Target, the addiction module toxin RelE from Gammaproteobacteria: MKKMITIIEFAGFLSQVGNSISPDERDEFITYIANNPEVGDIIPGTGGVRKVRWGSKDKGKSGGVRVIYYFYNESAPIFLLTVYGKGEKENLSPEQKKQISALAQVLKAECKLNRSQHYD

Starting binder, a nanobody numbered sequentially along its chain: QVKLQQSGGGLVQPGGSLRLSCAASESIAGYALTGWYRQAPGNQRELVATIVLPHFMLYADSVKGRFTISRDNAKNTVYLQMNNLEPGDTAVYYCNLLDLGPNLKPKLYWGQGTQVTVSS

Here is the predicted structure of the unmutated complex.
């Protein structure tokens, strides 16, 4: 059965994305991550949160952004957590890792709910 | 500093109904996830139902068709209508709000818990 991956944008992503990319570039990114959900590297110590560098392929792009997201599997939404523009922070602090790990546990529970619907 | 005040639990016979309320001290309209979890003694806390912005209501298989999650943004309150209750629904129920601000600043808040007991 073919399934479309749902994208959920957290306030952290929404509040930062307009500072970094245009609405058209945001739509391109959403398509990109939906088709390549495992492209980002897992951030150690976060329980599966990933980061990916992405930049538009079109002429005139100013460079990449780094998107922090959570992906469990293709039966669950991708959660866009935040985005950093060029020249912004690259690494999570130990406190940020602790906070995101706690969030990842909640998101994992959410993702498992979607999975169980397919095995009944 | 969001505070979640729960009410509406209690003792009910099998087949009965209860409505749980979870009133927030601030606006809930912008939270990406609002949900209800439950925990029976000796068990891990489990997701029961969630509202995922913008429009998705998801339910654990064990409560589908019997429970309904809703929210009233004007009253900053999340509800869980529980119908056709069974002894297996006996647990402490917790509401939460979940989002993530800029720089992975967490917005995760839990209510104090509400006991639901379904007794024959």
């Amino acid at each position: 059965m073919k399934k479309m991956i749902t994208i959920i944008e957290f306030a952290g992503f929404l509040s930062q994305v307009g500072n970094s990319i245009s609405p058209d570039e945001r739509d391109e990114f959403i398509t990109y991550i939906a088709n390549n959900p495992e492209v980002g590297d897992i951030i150690p110590g976060t329980g599966g949160v990933r980061k990916v560098r992405w930049g538009s392929k079109d002429k005139g792009k100013s460079g990449g952004v780094r998107v922090i997201y959570y992906f469990y599997n293709e039966s669950a939404p991708i959660f866009l957590l935040t985005v950093y523009g060029k020249g912004e922070k690259e690494n999570l602090s130990p406190e940020q890792k602790k906070q995101i790990s706690a969030l990842a546990q909640v998101l994992k529970a959410e993702c498992k709910l979607n999975r169980s619907q397919h095995y009944d | 500093q969001v505070k979640l005040q729960q009410s509406g639990g209690g003792l009910v016979q099998p087949g009965g109904s209860l409505r749980l309320s979870c009133a927030a001290s601030e606006s809930i309209a912008g939270y990406a996830l609002t949900g209800w979890y439950r925990q029976a003694p000796g068990n891990q806390r489990e997701l029961v139902a969630t509202i995922v912005l913008p429009h998705f209501m998801l339910y654990a298989d064990s409560v589908k068709g019997r429970f309904t999650i809703s929210r009233d943004n004007a009253k900053n309150t999340v509800y869980l209508q529980m119908n056709n209750l069974e002894p297996g629904d006996t647990a402490v129920y917790y509401c939460n709000l979940l989002d993530l601000g800029p720089n992975l600043k967490p917005k995760l808040y839990w209510g104090q818990g509400t006991q639901v007991t379904v007794s024959s």

The site spanned a strand and loop near the target's N-terminus (T6 to G12), the strand bearing L81 and T82, and the C-terminal helix and tail (Q96 onward). The binder met it with all three CDRs and some framework, mostly through nonpolar side chains. Binding was never measured; all structures and outcomes here are computed predictions. Each design was compared with the parent, the best sequence up to that point.

## Design 1: V52→F and D99→E

Binder V52 in CDR2 touched target I8, and D99 in CDR3 hydrogen-bonded to the backbone of target A11. The variant was predicted to associate more readily, and became the parent. F52 reached target P77, F79 and E110 as well as I8, while E99 kept the bond and added target F10. The ring plausibly filled a largely nonpolar space, though neither swap was tested alone.

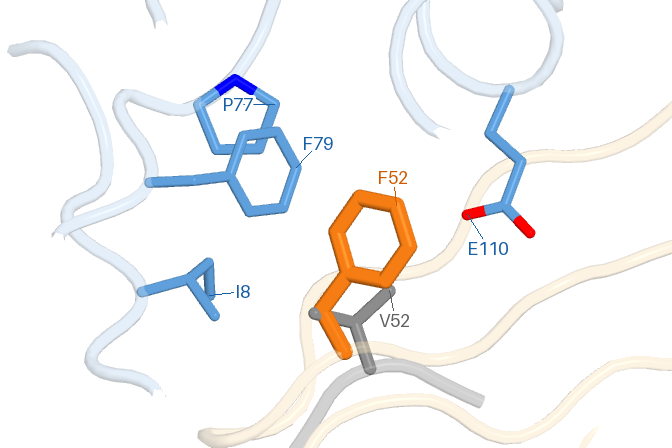
V52→F beside target I8, P77, F79 and E110, with the old side chain gray, the new one orange and target residues blue. The close-ups each come from a single predicted structure, whose polar contacts are dashed; the text follows the consensus of the predictions, so the two can differ.

## Design 2: M57→L

Binder M57 in CDR2 only grazed target Q117. With M57→L, the binder was expected to bind about as tightly, so the parent stood. Leucine brushed target H118 instead, suggesting a peripheral position.

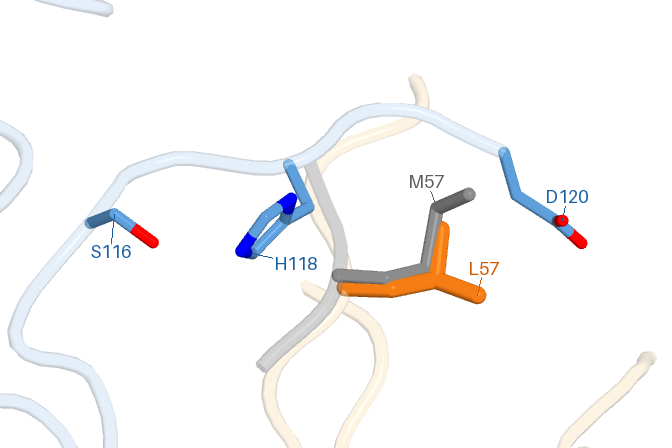
M57→L near target S116, H118 and D120.

## Design 3: F56→Y

Binder F56 in CDR2 lay against target T6, P77 and R115. Predicted affinity was essentially maintained, and the swap was not kept. Tyrosine held T6 and P77 but lost R115. The shared ring probably did the work, with little gained from the hydroxyl.

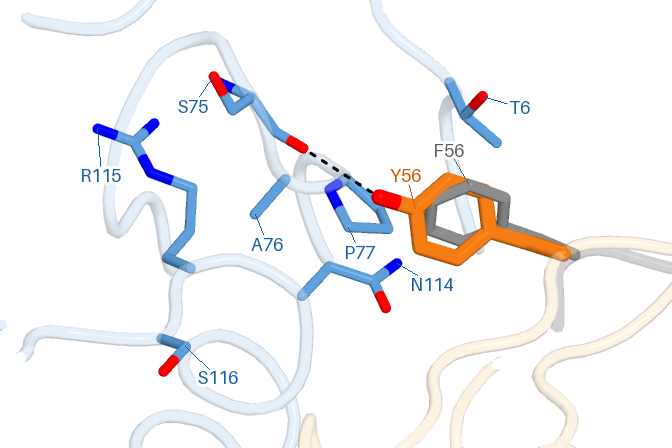
F56→Y with target T6, P77 and R115.

## Design 4: M57→T and P102→A

Binder M57 skimmed target Q117, and P102 in CDR3 skimmed target G12, S15, Q16 and T82. The variant was modelled to associate about as readily as the parent, which stayed. T57 remained marginal and A102 settled against Q16. Neither position appeared to carry much load.

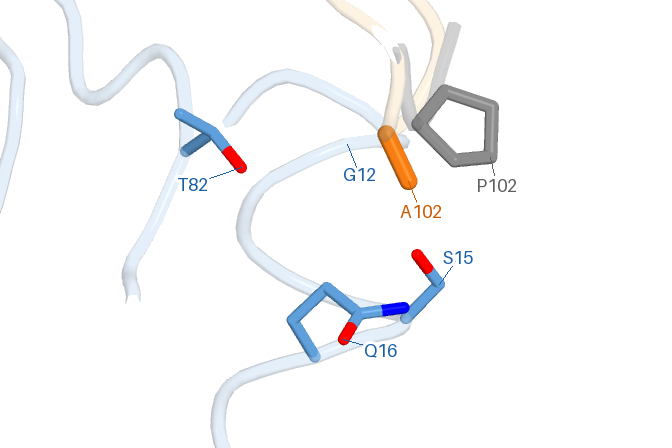
P102→A near target G12, S15, Q16 and T82.

## Design 5: L104→N

Binder L104 in CDR3 sat among target T82, L92, Q96 and I100. With L104→N, the binder was expected to bind far less tightly, and the swap was dropped. No reliable placement on the target emerged. A polar amide probably could not replace leucine in this partly greasy pocket.

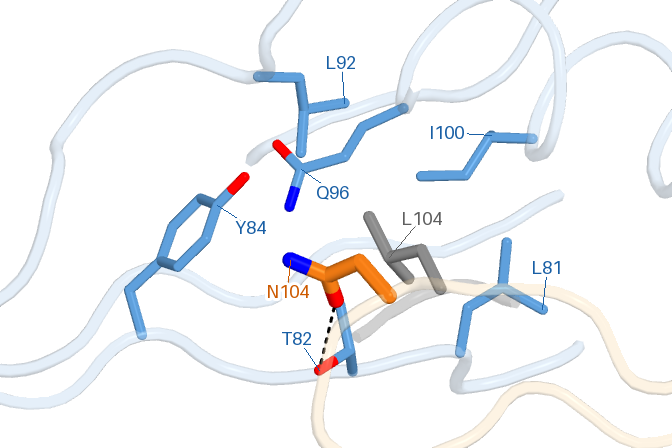
L104→N with target T82, L92, Q96 and I100.

## Design 6: L33→I

Binder L33 in CDR1 rested on target F10. Predicted affinity increased, and this became the parent. Isoleucine touched the same ring, and binder L100 gained a backbone hydrogen bond with target A11. That bond had also appeared in design 3 without benefit, so the contacts did not fully explain the gain.

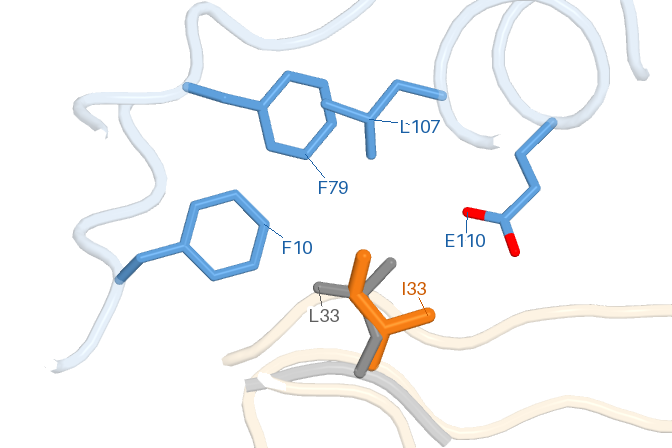
L33→I beside target F10, F79, L107 and E110.

## Design 7: F56→T and G101→V

Binder F56 now covered target T6, A76, P77 and R115, while G101 in CDR3 grazed target A11 and G12. The variant was predicted to associate far less readily and was discarded. T56 made only glancing contacts, V101 just brushed G12, and binder L104 lost target L81 and Q96. Either removing the ring or stiffening the loop could have been responsible.

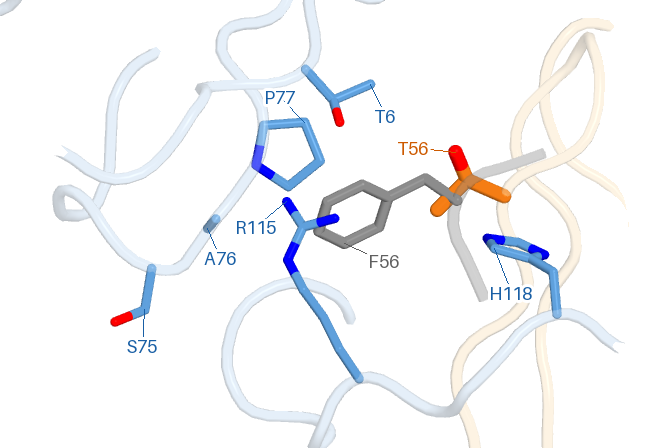
F56→T with target T6, A76, P77 and R115.

## Design 8: P106→I

Binder P106 in CDR3 touched only target Q99. With P106→I, the binder was expected to bind more tightly, giving a new parent. Isoleucine extended along the target helix to A102 and L103, and its backbone hydrogen-bonded to Q99. Both the added nonpolar surface and the backbone NH, which proline lacks, probably helped.

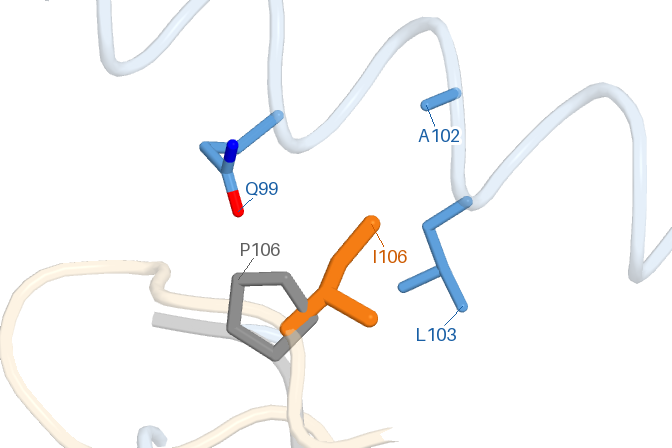
P106→I against target Q99, A102 and L103.

## Design 9: P54→Q and E99→D

Binder P54 in CDR2 had no persistent target contact, while E99 touched target F10 and A11 and bonded to the A11 backbone. Predicted affinity rose, and both swaps were carried forward. Q54 also stayed clear of the target, and the restored D99 kept F10 and the hydrogen bond. The contacts left the gain unexplained.

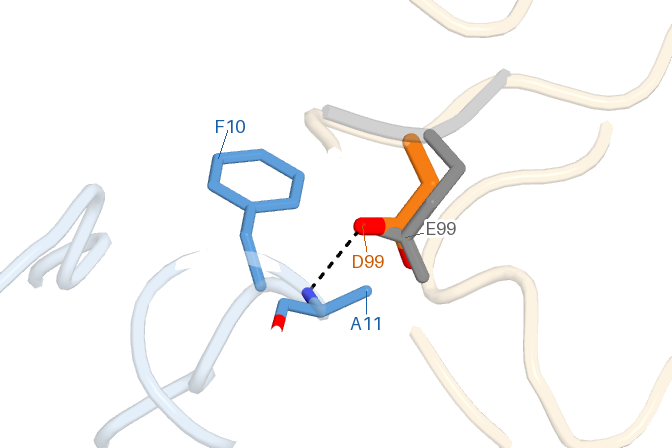
E99→D beside target F10 and A11.

## Design 10: G30→D and I33→T

In CDR1, binder G30 made no lasting contact and I33 leaned on target F10. The variant was modelled to associate less readily, so the parent stood. D30 found no partner, and T33 lost F10, merely brushing target F79 and E110. Threonine may have been too small and polar, although D30 could have contributed.

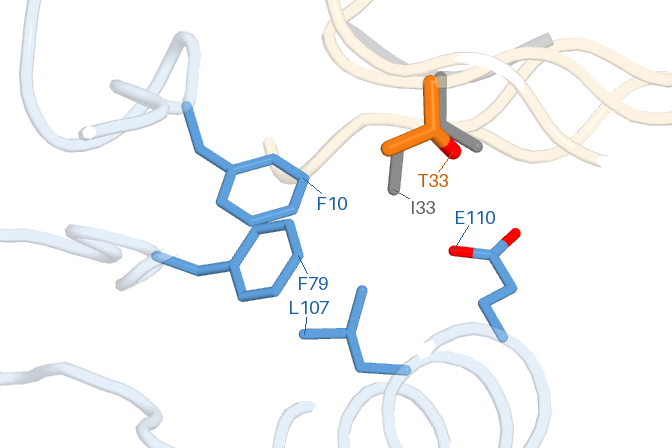
I33→T with target F10, F79 and E110.

## Design 11: L58→R

Binder L58 in CDR2 lay along target L113, N114 and R115. With L58→R, the binder was expected to bind much less tightly, and the swap was rejected. Arginine hydrogen-bonded to the backbones of target S75 and L113 but came close to the positive R115, and binder F56 lost target A76, P77 and R115. Repulsion and disrupted packing likely outweighed the new bonds.

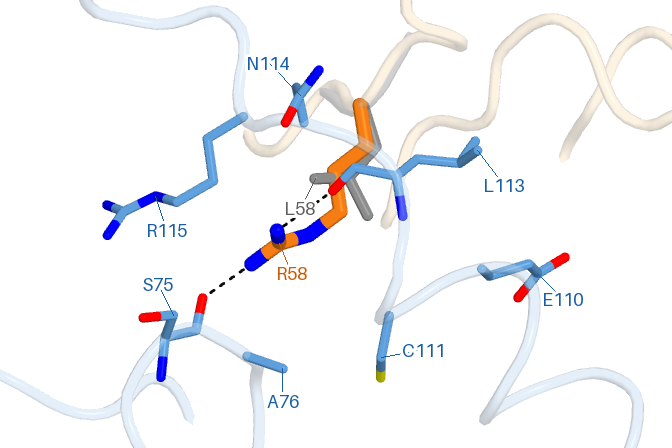
L58→R with target S75, L113, N114 and R115.

## Design 12: F56→N and L104→Y

Binder F56 contacted target T6, A76, P77 and R115, and L104 contacted target L81, T82, Q96 and I100. Predicted affinity fell sharply, and neither swap was kept. N56 only grazed T6, and Y104 exchanged L81 for L92. Backbone hydrogen bonds from binder N103 and I106 to the target helix vanished. Tyrosine's bulk may have displaced CDR3, but its effect could not be separated from the loss of F56.

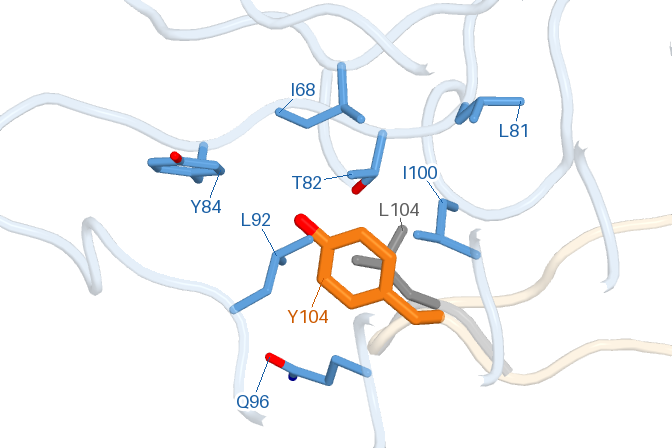
L104→Y with target L81, T82, L92, Q96 and I100.

## Design 13: I33→F

Binder I33 touched target F10. The variant was predicted to associate far less readily, leaving the parent in place. Phenylalanine added target L107 and E110, while binder F56 lost target A76. Despite its wider reach, the ring was perhaps too bulky for a space that suited isoleucine.

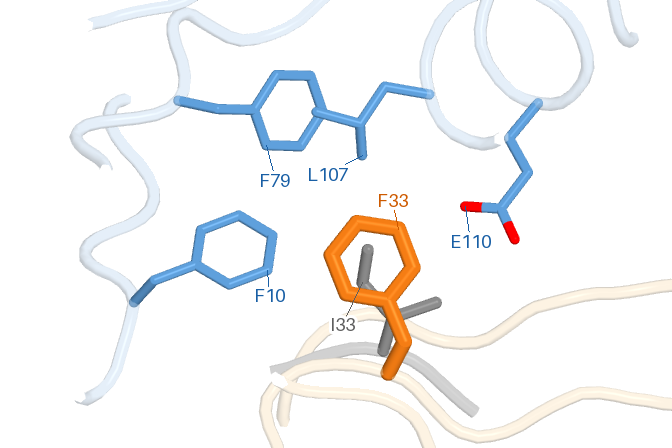
I33→F among target F10, L107 and E110.

## Design 14: I33→L and T50→Y

Binder I33 met target F10, and T50 in CDR2 met target E110. With these swaps, the binder was expected to bind far less tightly, and both were dropped. The complex could not be modelled with confidence. Leucine had been tolerated at position 33 earlier, so crowding by Y50 was the likelier cause.

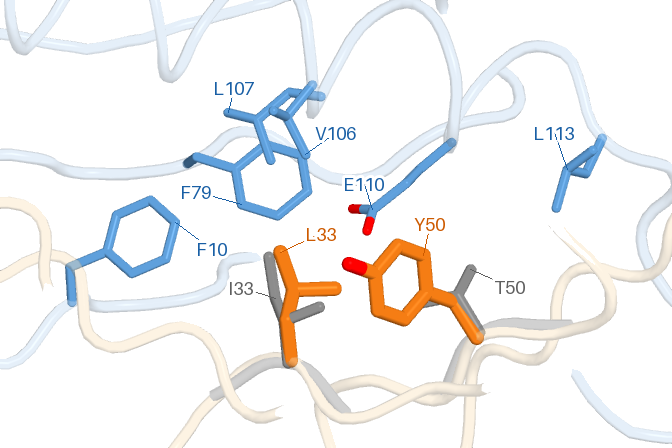
I33→L and T50→Y laid onto the parent's pose, near target F10, E110 and L113.

## Design 15: F56→Q and L104→H

Binder F56 spanned target T6, A76, P77 and R115, and L104 nestled against target L81, T82, Q96 and I100. Predicted affinity decreased greatly, and the parent was retained. Q56 kept only T6, while H104 hydrogen-bonded to Q96 but lost L81 and I100. The binder shifted, breaking the backbone bond between its Y59 and target N114. One new bond apparently could not offset lost nonpolar packing at two sites.

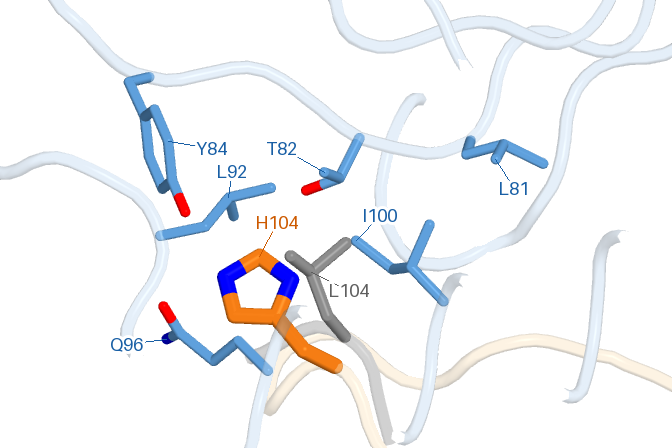
L104→H with target L81, T82, Q96 and I100.

## Design 16: L53→Y and D99→S

Binder L53 in CDR2 touched target I8, and D99 touched target F10 and bonded to the A11 backbone. The variant was modelled to associate less readily and was not adopted. Y53 added a hydrogen bond to the backbone of target E9, but both S99 and binder L100 lacked the parent's bonds to A11. Serine may have been too short, though Y53 could share the blame.

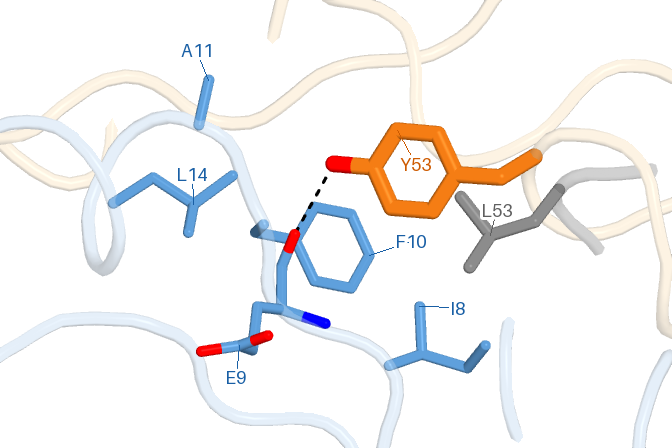
L53→Y beside target I8, E9 and F10.

## The final binder

Design 9 was the best overall. It carried L33→I, V52→F, P54→Q and P106→I, and was predicted to bind far more tightly than the starting binder, with a confidently modelled interface.

Final sequence: QVKLQQSGGGLVQPGGSLRLSCAASESIAGYAITGWYRQAPGNQRELVATIFLQHFMLYADSVKGRFTISRDNAKNTVYLQMNNLEPGDTAVYYCNLLDLGPNLKIKLYWGQGTQVTVSS

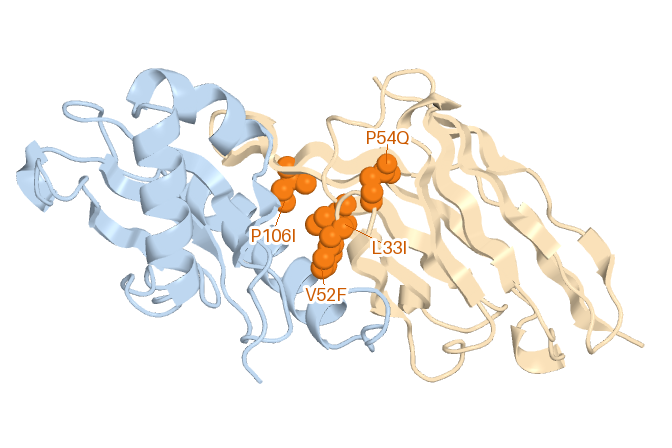
The final complex, with the target pale blue, the binder pale orange and the side chains that differ from the start as orange spheres.

## What the target wants

The predictions favored nonpolar side chains of well-matched size: binder I33 on target F10, F52 across target I8, P77 and F79, an aromatic at 56 over target T6 and P77, and L58 along the tail. In CDR3, they favored L104 against target L81 and I100, and I106 on the helix. Binder L100, never varied, contributed both packing and backbone bonds, and either acidic residue at 99 held the target A11 backbone. Binder positions 57 and 102 tolerated the swaps tried.

The predictions argued against an aromatic at binder position 33, arginine at 58 beside target R115, and asparagine at 104. On evidence from paired swaps only, they also disfavored non-aromatic polar residues at 56, tyrosine at 50, tyrosine or histidine at 104, threonine at 33 and serine at 99. New hydrogen bonds did not make up for disturbed packing in these models.